Interviewer: The site on this Rho-binding antiterminator from Pseudoalteromonas mixes acidic side chains with exposed leucines and small polar groups. How does an antibody cover the greasy parts without leaving buried charges unpaired?

The target sequence is: MLSCEQHDYLEVACVYHFELEVTTTDGHSYLGLAKDVRYENKTQCLVLESGSVQNAVSIAQITSLVALTDNPYFQRVDAGF

The starting antibody Fv is: VH: QVQLVQSGAEVKKPGSSVKVSCKASGGSISNSAISWVRQAPGQGLEWMGWIIAKLGMTNYAQKFQGRVIITADESSNTAYMELNSLKSEDTAVYYCAKGVKFKDYLTGKIIAIILHIWGQGTMVTVSS VL: DIVLTQTPLSLPVSLGDQASISCRSSQSLLNSNGDNMLHWYLQKPGQSPKLLIYKASNRLSGVPDRFSGSGSGTDFTLKISRVEAEDLGVYFCSQSGQNLTTTFGAGTKLELK

A model of the two together, with the target as the first chain:
Amino acid sequence: MLSCEQHDYLEVACVYHFELEVTTTDGHSYLGLAKDVRYENKTQCLVLESGSVQNAVSIAQITSLVALTDNPYFQRVDAGF
Amino acid sequence: QVQLVQSGAEVKKPGSSVKVSCKASGGSISNSAISWVRQAPGQGLEWMGWIIAKLGMTNYAQKFQGRVIITADESSNTAYMELNSLKSEDTAVYYCAKGVKFKDYLTGKIIAIILHIWGQGTMVTVSS
Amino acid sequence: DIVLTQTPLSLPVSLGDQASISCRSSQSLLNSNGDNMLHWYLQKPGQSPKLLIYKASNRLSGVPDRFSGSGSGTDFTLKISRVEAEDLGVYFCSQSGQNLTTTFGAGTKLELK
């Protein structure tokens, strides 16, 4: 689960459209542009765009967040449980 | 969404040069690596090189060193590949691809580029 | 330089078959982050290559889960659990683990018997 500071990194990534690699608790990785944070099925999700495909990733399940876009805010954020 | 659109097919004579363009939309080329890969008819994929425009960095495959020039114009969001001293064996489809840069988590250095989004390809035919 | 050897070069199948494609690297593709820098592309007839799997096992969004990648170091495998018509084409493995270069395997043509 991400801290309040870690949630701010997601908001920054969406505002500036960072390319991210996001890993979840099941070990699955998602690659794409950060588009939005929204609710789906009562869970808060990060929306990633990869080409023409969008994917909604449960924020509570994120274990790591890697910024692939050079930026002054973060390179890698590891979430605790 | 990110798309790469390449310039049209070209027919060239041996000894001449070709310059293929690759225009990005839906995303900036500045912070990406733009790679060039070619494919001769009926053959496999052959990496030629890449550019990272923001860093002013290029990297060329040894086979093409001295004949290929990869450039970028950030203001037009367009990358270019120029191949000089063309030969008949340079007949191929030329692709650009937008690469994802991966960094060493401890040092921050770029350690890999993975080709994610590809252009539609540009056929270059070299014939006498 | 890293050499990637794909086997088989041609893989005739019936629809619904399981398919397995091997890629062997002349050097380990494990990097300093602990990632295997071996990737899989599909090129359908008349189309550009499309990235399917990166870092050995990570499917891109929109790639069906009947595709799976596995392996580590020098030996890697792409499996298709039930081949569909849309899966036909040429599969390339690719590495990005050495000196910011890219190399490709020779390709495996997945085709109907």

Designer: We can only approach that through modelling: every structure and outcome here is computed, with no experimental check. H: and L: mark the heavy and light chains, each numbered sequentially, and unprefixed residues belong to the target.

In the starting baseline, CDR-H3 forms salt bridges from H:K98 to E19 and from H:K101 and H:K103 to D70, while H:V100 and H:F102 cover L68. From the light chain, L:Y54 and L:K55 meet E21.

Interviewer: What happens with H:N31Y + H:I117T + L:Y54K?

Designer: Computed binding goes down sharply. The model cannot place this candidate reliably, so its contacts are unknown. Framework residue L:Y54 normally hydrogen-bonds to E21 and rests against L31, and lysine may replace that ring poorly. The other mutated positions only graze the target.

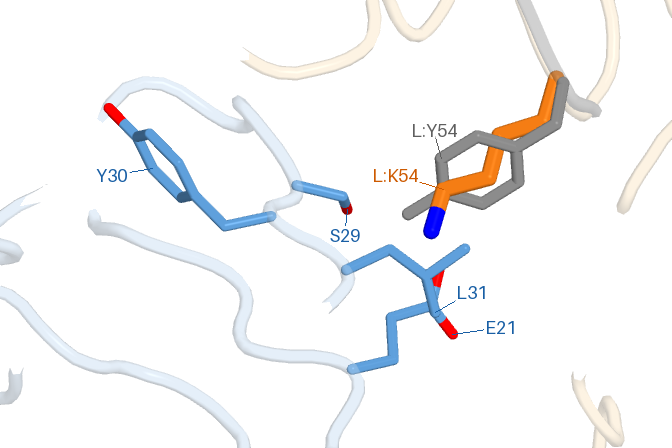
L:Y54K overlaid on the baseline pose near E21 and L31, with the old side chain gray, the new one orange and target residues blue. In every panel, a dashed line is a polar contact in that particular model; the discussion ignores those that don't recur across predictions.

Interviewer: And H:N31S + H:H116T + L:N33Y?

Designer: This is predicted to destabilize the complex greatly, leaving no dependable pose. In the baseline, H:H116 of CDR-H3 hydrogen-bonds to S50, which threonine may be too short to reach. With both other mutations present, the cause stays open.

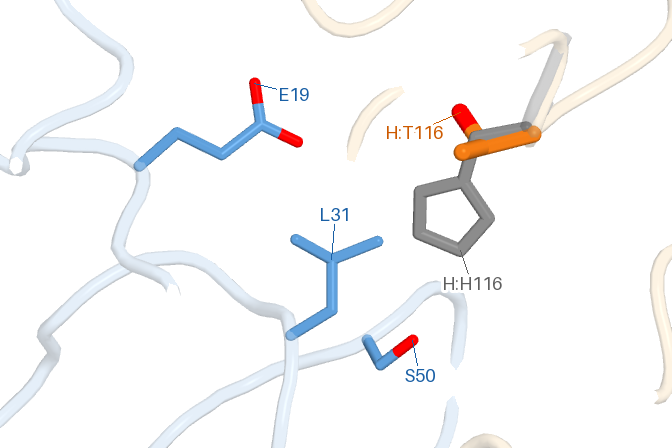
H:H116T overlaid on the baseline pose near E19, L31 and S50.

Interviewer: What about H:K101P + H:F102Y + H:H116R, all in CDR-H3?

Designer: Computed binding falls steeply, and the placement is uncertain. Proline cannot keep the salt bridge from H:K101 to D70, and it constrains the backbone. The residues facing L68 and S50 change too, so the loss may be shared.

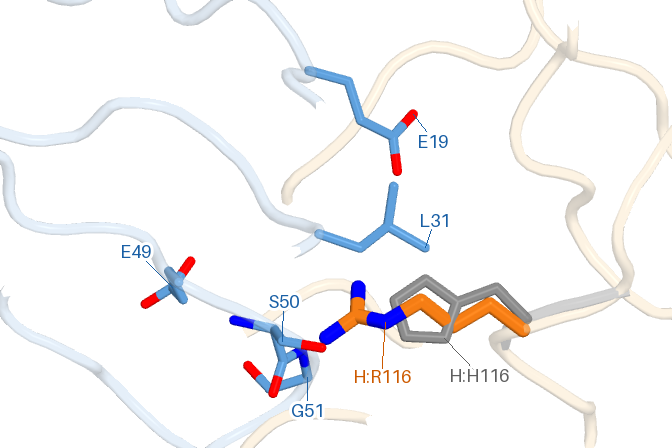
H:H116R overlaid on the baseline pose near E49, S50 and G51.

Interviewer: How does H:N31H + L:Y54K fare?

Designer: Computed binding drops a long way, without a trustworthy pose. Both candidates with lysine at L:54 fare badly, suggesting that a charge suited to E21 cannot make up for the ring against L31. Both also alter H:N31, however.

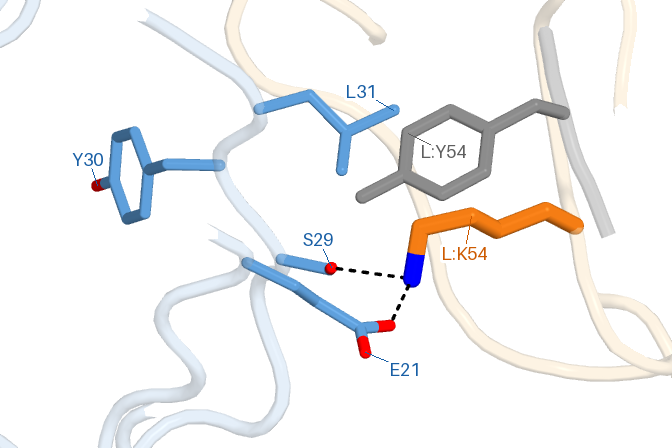
L:Y54K with E21, S29, Y30 and L31.

Interviewer: Take H:G26I + L:N58R + L:L60Y.

Designer: That candidate is predicted to destabilize the complex. In CDR-L2, L:R58 gains a salt bridge to E21, and L:Y60 lies against L31 and S50, where leucine only brushed S50. H:I26 stays marginal. Meanwhile H:Q1 loses S52 and H:H116 loses S50, so the light chain's gains may come at the heavy chain's expense.

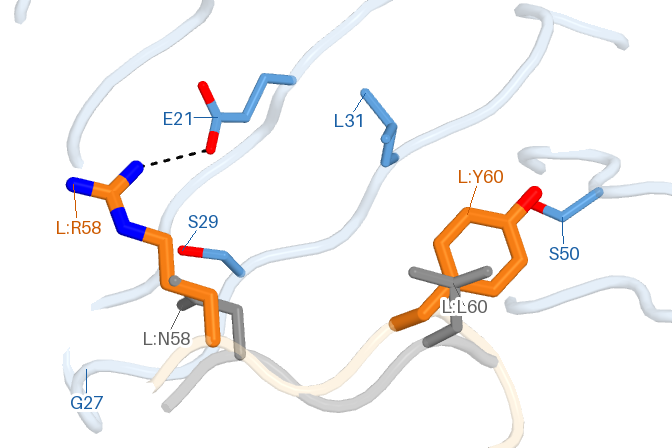
L:N58R + L:L60Y with E21, S29, L31 and S50.

Interviewer: What comes of H:H116L + L:Y54F + L:L60Y?

Designer: Computed binding goes up, and this becomes the baseline. Without its hydroxyl, L:F54 gives up E21 and sits against S29, Y30 and L31. L:Y60 rests on S50, and L:S61 hydrogen-bonds to it, a role H:L116 can no longer fill. L:N58 also bonds to the S29 backbone. I infer that a better light-chain fit outweighs the lost salt bridge from H:K98 to E19, though no mutation can be credited alone.

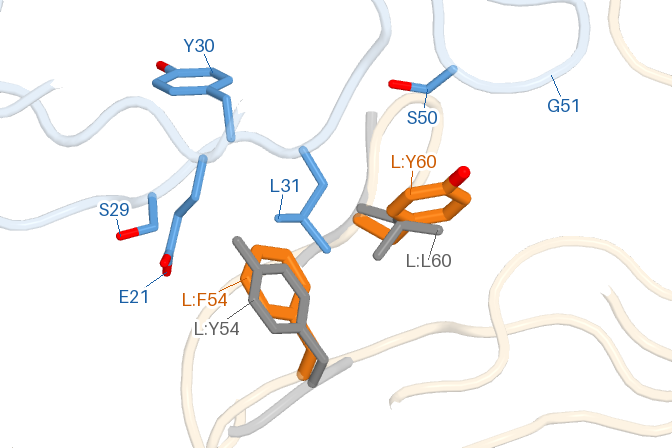
L:Y54F + L:L60Y with S29, Y30, L31 and S50.

Interviewer: From there, what does H:N31H + H:F102W + H:K103S do?

Designer: It is predicted to destabilize the complex severely, and no reliable pose emerges. Serine removes the salt bridge from H:K103 to D70, while tryptophan enlarges the ring beside E21 and L68. Their effects cannot be separated from each other or from the histidine's.

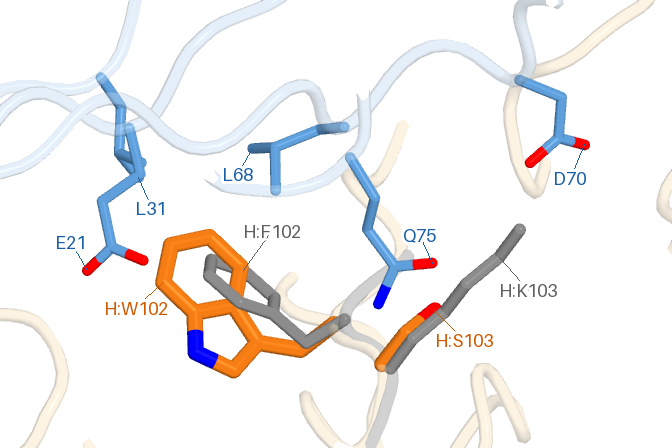
H:F102W + H:K103S overlaid on the baseline pose near E21, L68 and D70.

Interviewer: And L:F54I + L:N58Q + L:R59Q?

Designer: Down goes computed binding, by a wide margin, with the pose unresolved. Branched isoleucine may not reproduce the flat face that L:F54 presents to S29, Y30 and L31. The longer glutamine at L:58 could also miss the S29 backbone.

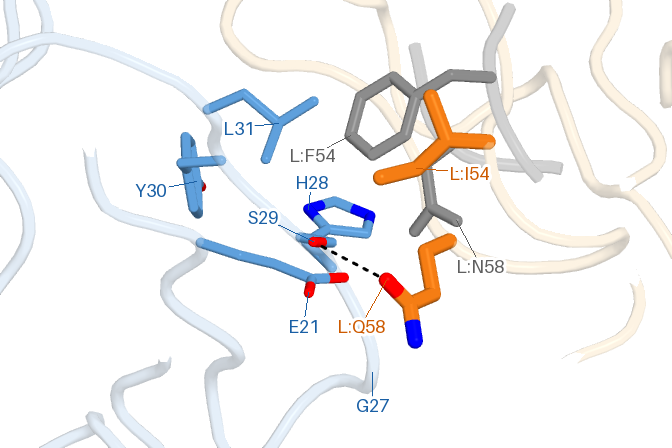
L:F54I + L:N58Q with S29, Y30 and L31.

Interviewer: What about H:L55Y + H:V100P + L:N58Y?

Designer: These mutations are predicted to stabilize the complex, and all carry forward. In CDR-H2, where leucine had no lasting contact, H:Y55 lies against D70 and hydrogen-bonds to it. L:Y58 trades a backbone hydrogen bond for contact across H28 and S29. H:P100 keeps L68 and may stiffen its loop, and H:S32 gains a hydrogen bond to E19. The broader coverage plausibly helps, but individual shares are unknown.

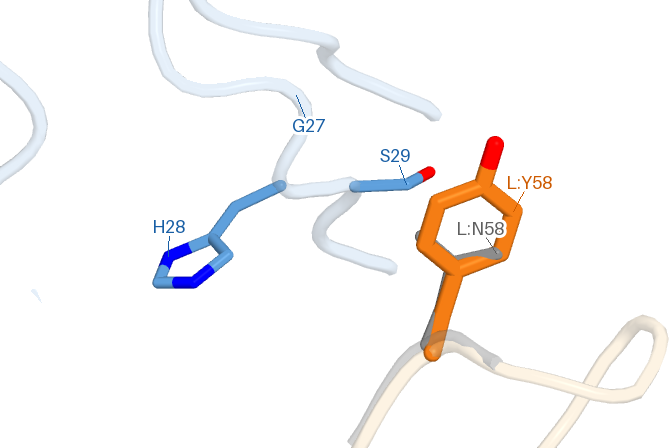
L:N58Y with G27, H28 and S29.

Interviewer: How about H:Y55G + H:F102L?

Designer: Computed binding goes down heavily, and the model finds no convincing placement. Glycine removes the side chain holding D70, while leucine offers less surface than phenylalanine to L31 and L68. Both changes may contribute.

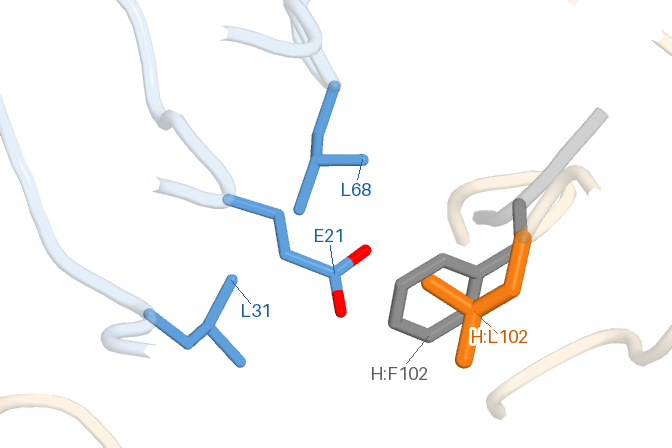
H:F102L with E21, L31 and L68.

Interviewer: And H:F102L + L:F54Y?

Designer: Computed binding goes down. H:L102 keeps L68 but loses L31. L:Y54 still touches L31, and its restored hydroxyl bonds to S29 rather than E21. Those new hydrogen bonds apparently do not offset the smaller side chain at H:102, although neither mutation is isolated.

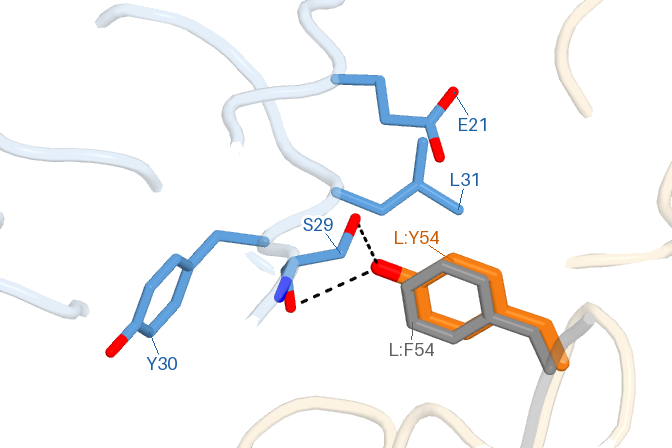
L:F54Y with E21, S29, Y30 and L31.

Interviewer: What does H:S32Y + L:Y58D + L:S61D give?

Designer: A large fall in computed binding, with no credible pose. Small serines that hydrogen-bond to E19, S50 and N55 are replaced, along with the ring over H28 and S29. Adding aspartates against an already acidic target may cost something as well.

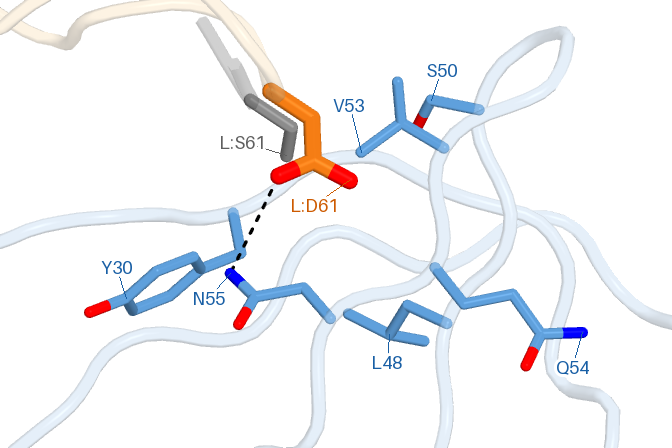
L:S61D with S50, V53 and N55.

Interviewer: Consider H:K101N + L:R59S + L:Y60T.

Designer: It is predicted to destabilize the complex strongly, and its contacts cannot be read with confidence. Asparagine cannot preserve the salt bridge to D70, and threonine offers S50 less surface than tyrosine. L:R59 only skims H28 and S29, but its charge could matter.

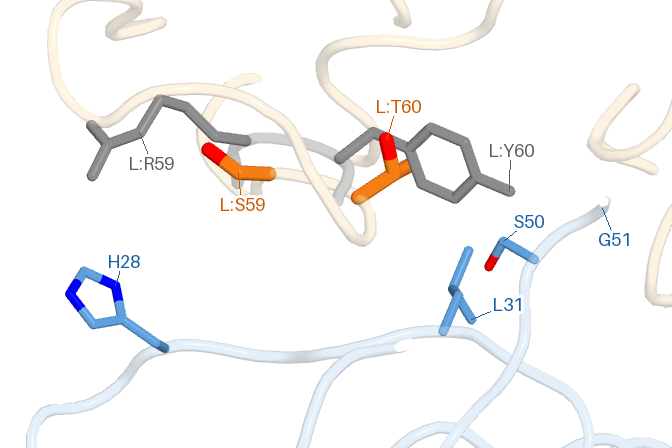
L:Y60T + L:R59S with H28, S50 and G51.

Interviewer: What of H:F102Y + H:I114V + L:Y60K?

Designer: Computed binding drops sharply. H:Y102 gains a hydrogen bond to E21 but loses L31, and H:V114 loses isoleucine's faint contact with that same leucine. L:K60 bonds to S50, while L:S61 lets go of S50 and V53. New polar contacts seem a poor trade here, though these shifts do not fully explain so large a loss.

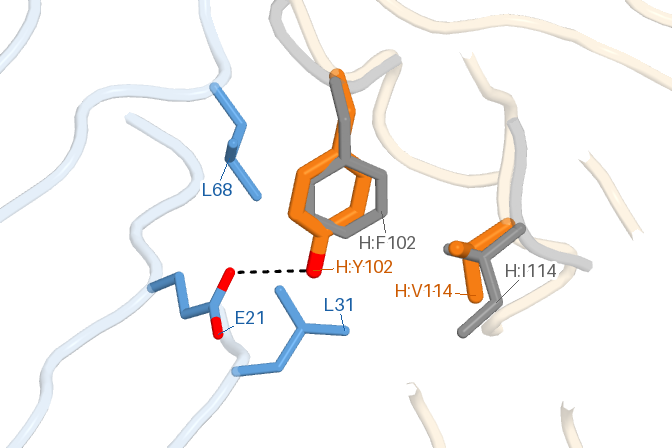
H:F102Y + H:I114V with E21, L31 and L68.

Interviewer: And H:Y55N + L:R59H?

Designer: The pair is predicted to destabilize the complex greatly. H:N55 makes no stable contact where tyrosine held D70. Nearby, H:N31 also loses D70 and H:S32 loses E19, suggesting that the tyrosine supports a wider patch. L:H59 remains peripheral, but I cannot exclude an effect from it.

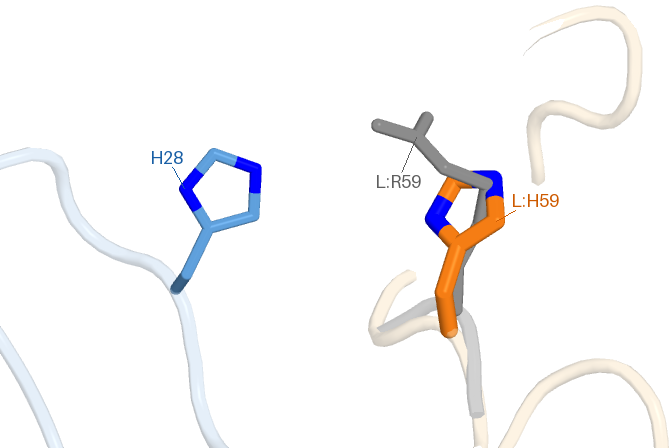
L:R59H with H28.

Interviewer: How does H:D104Q + L:Y58T come out?

Designer: Computed binding goes far down, with the pose in doubt. Threonine probably cannot span H28 and S29 as L:Y58 does. H:D104 has no persistent target contact, so any effect there might come through loop shape.

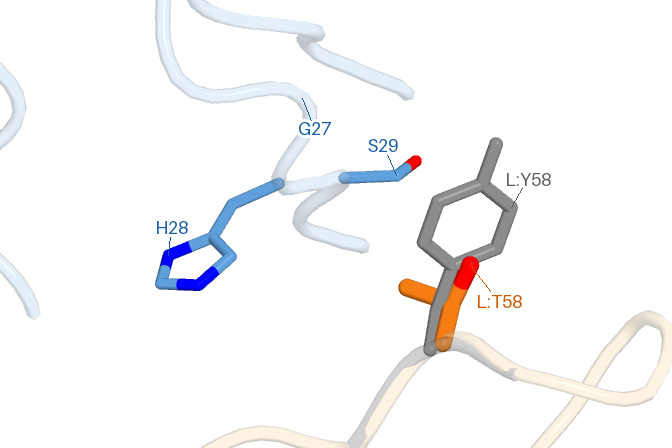
L:Y58T overlaid on the baseline pose near G27, H28 and S29.

Interviewer: What about H:N31T + H:Y55R + H:L116R?

Designer: They are predicted to destabilize the complex severely, leaving its arrangement uncertain. In this baseline, H:N31 of CDR-H1 touches T69 and bonds to the D70 backbone. Threonine may disrupt that, and arginine may fit D70 less well than tyrosine despite its charge. H:R116 also brings a charge near greasy L31.

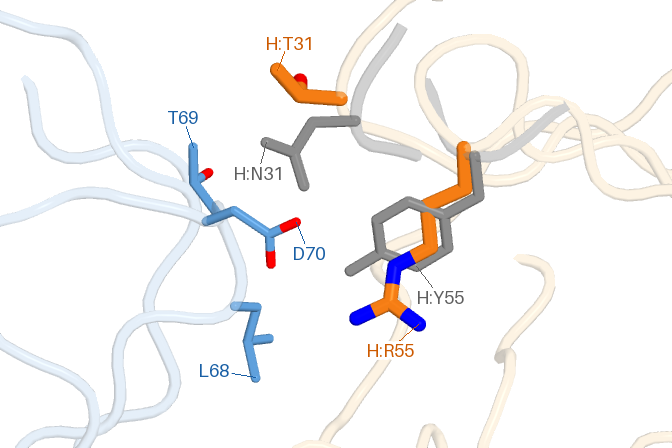
H:N31T + H:Y55R overlaid on the baseline pose near L68, T69 and D70.

Interviewer: And H:K54I + H:F102W?

Designer: Computed binding goes up, and both mutations are kept. H:W102 retains L31 and L68 while adding contact and a hydrogen bond with E21. Indole suits this boundary, offering a broad nonpolar face and an NH donor. In CDR-H2, H:I54 rests against D70, which lysine only grazed. H:K101 also gains a bond to the L68 backbone, and H:K103 reaches Q75. Either mutation could drive the gain, but tryptophan's earlier setback may reflect its companions or that baseline.

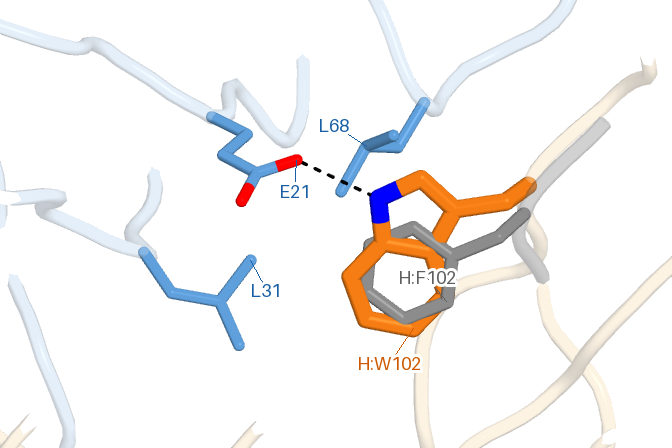
H:F102W with E21, L31 and L68.

Interviewer: Which design is best overall?

Designer: That last candidate, with a confidently modelled interface and computed binding far above the start. It carries H:K54I + H:L55Y + H:V100P + H:F102W + H:H116L + L:Y54F + L:N58Y + L:L60Y.

Its sequence is: VH: QVQLVQSGAEVKKPGSSVKVSCKASGGSISNSAISWVRQAPGQGLEWMGWIIAIYGMTNYAQKFQGRVIITADESSNTAYMELNSLKSEDTAVYYCAKGPKWKDYLTGKIIAIILLIWGQGTMVTVSS VL: DIVLTQTPLSLPVSLGDQASISCRSSQSLLNSNGDNMLHWYLQKPGQSPKLLIFKASYRYSGVPDRFSGSGSGTDFTLKISRVEAEDLGVYFCSQSGQNLTTTFGAGTKLELK

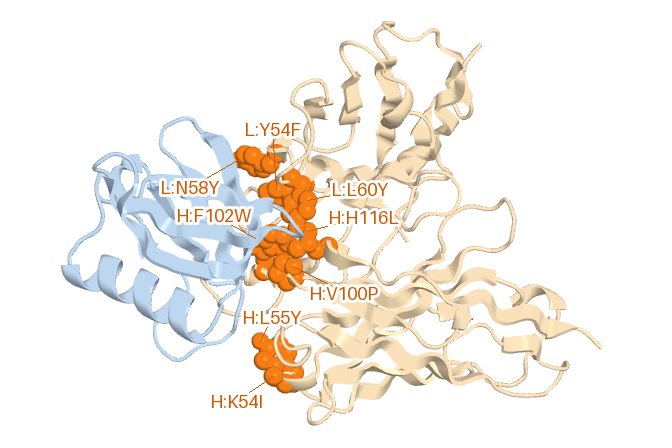
The whole final complex, with the target pale blue, the binder pale orange and side chains that differ from the start as orange spheres.

Interviewer: So what does this target want from a binder?

Designer: The predictions favor rings over its exposed strands, with polar partners for its acids. H:W102 covers L31 and L68 while bonding to E21, which also pairs with L:K55. D70 is surrounded by lysines at H:101 and H:103, tyrosine at H:55, isoleucine at H:54 and asparagine at H:31. H:P100 adds cover over L68, and H:Y105 holds R76.

On the light chain, they favor phenylalanine at L:54 against L31, tyrosines at L:58 and L:60 over H28, S29 and S50, and a small serine at L:61 to bond with S50 and N55.

They argue against shrinking those rings, swapping them for charged side chains or removing the lysines at D70. An extra hydrogen bond or salt bridge is no guarantee of better predicted binding, especially when existing contacts go with it. Because every candidate combines mutations, these preferences are firmer as a pattern than at any single position.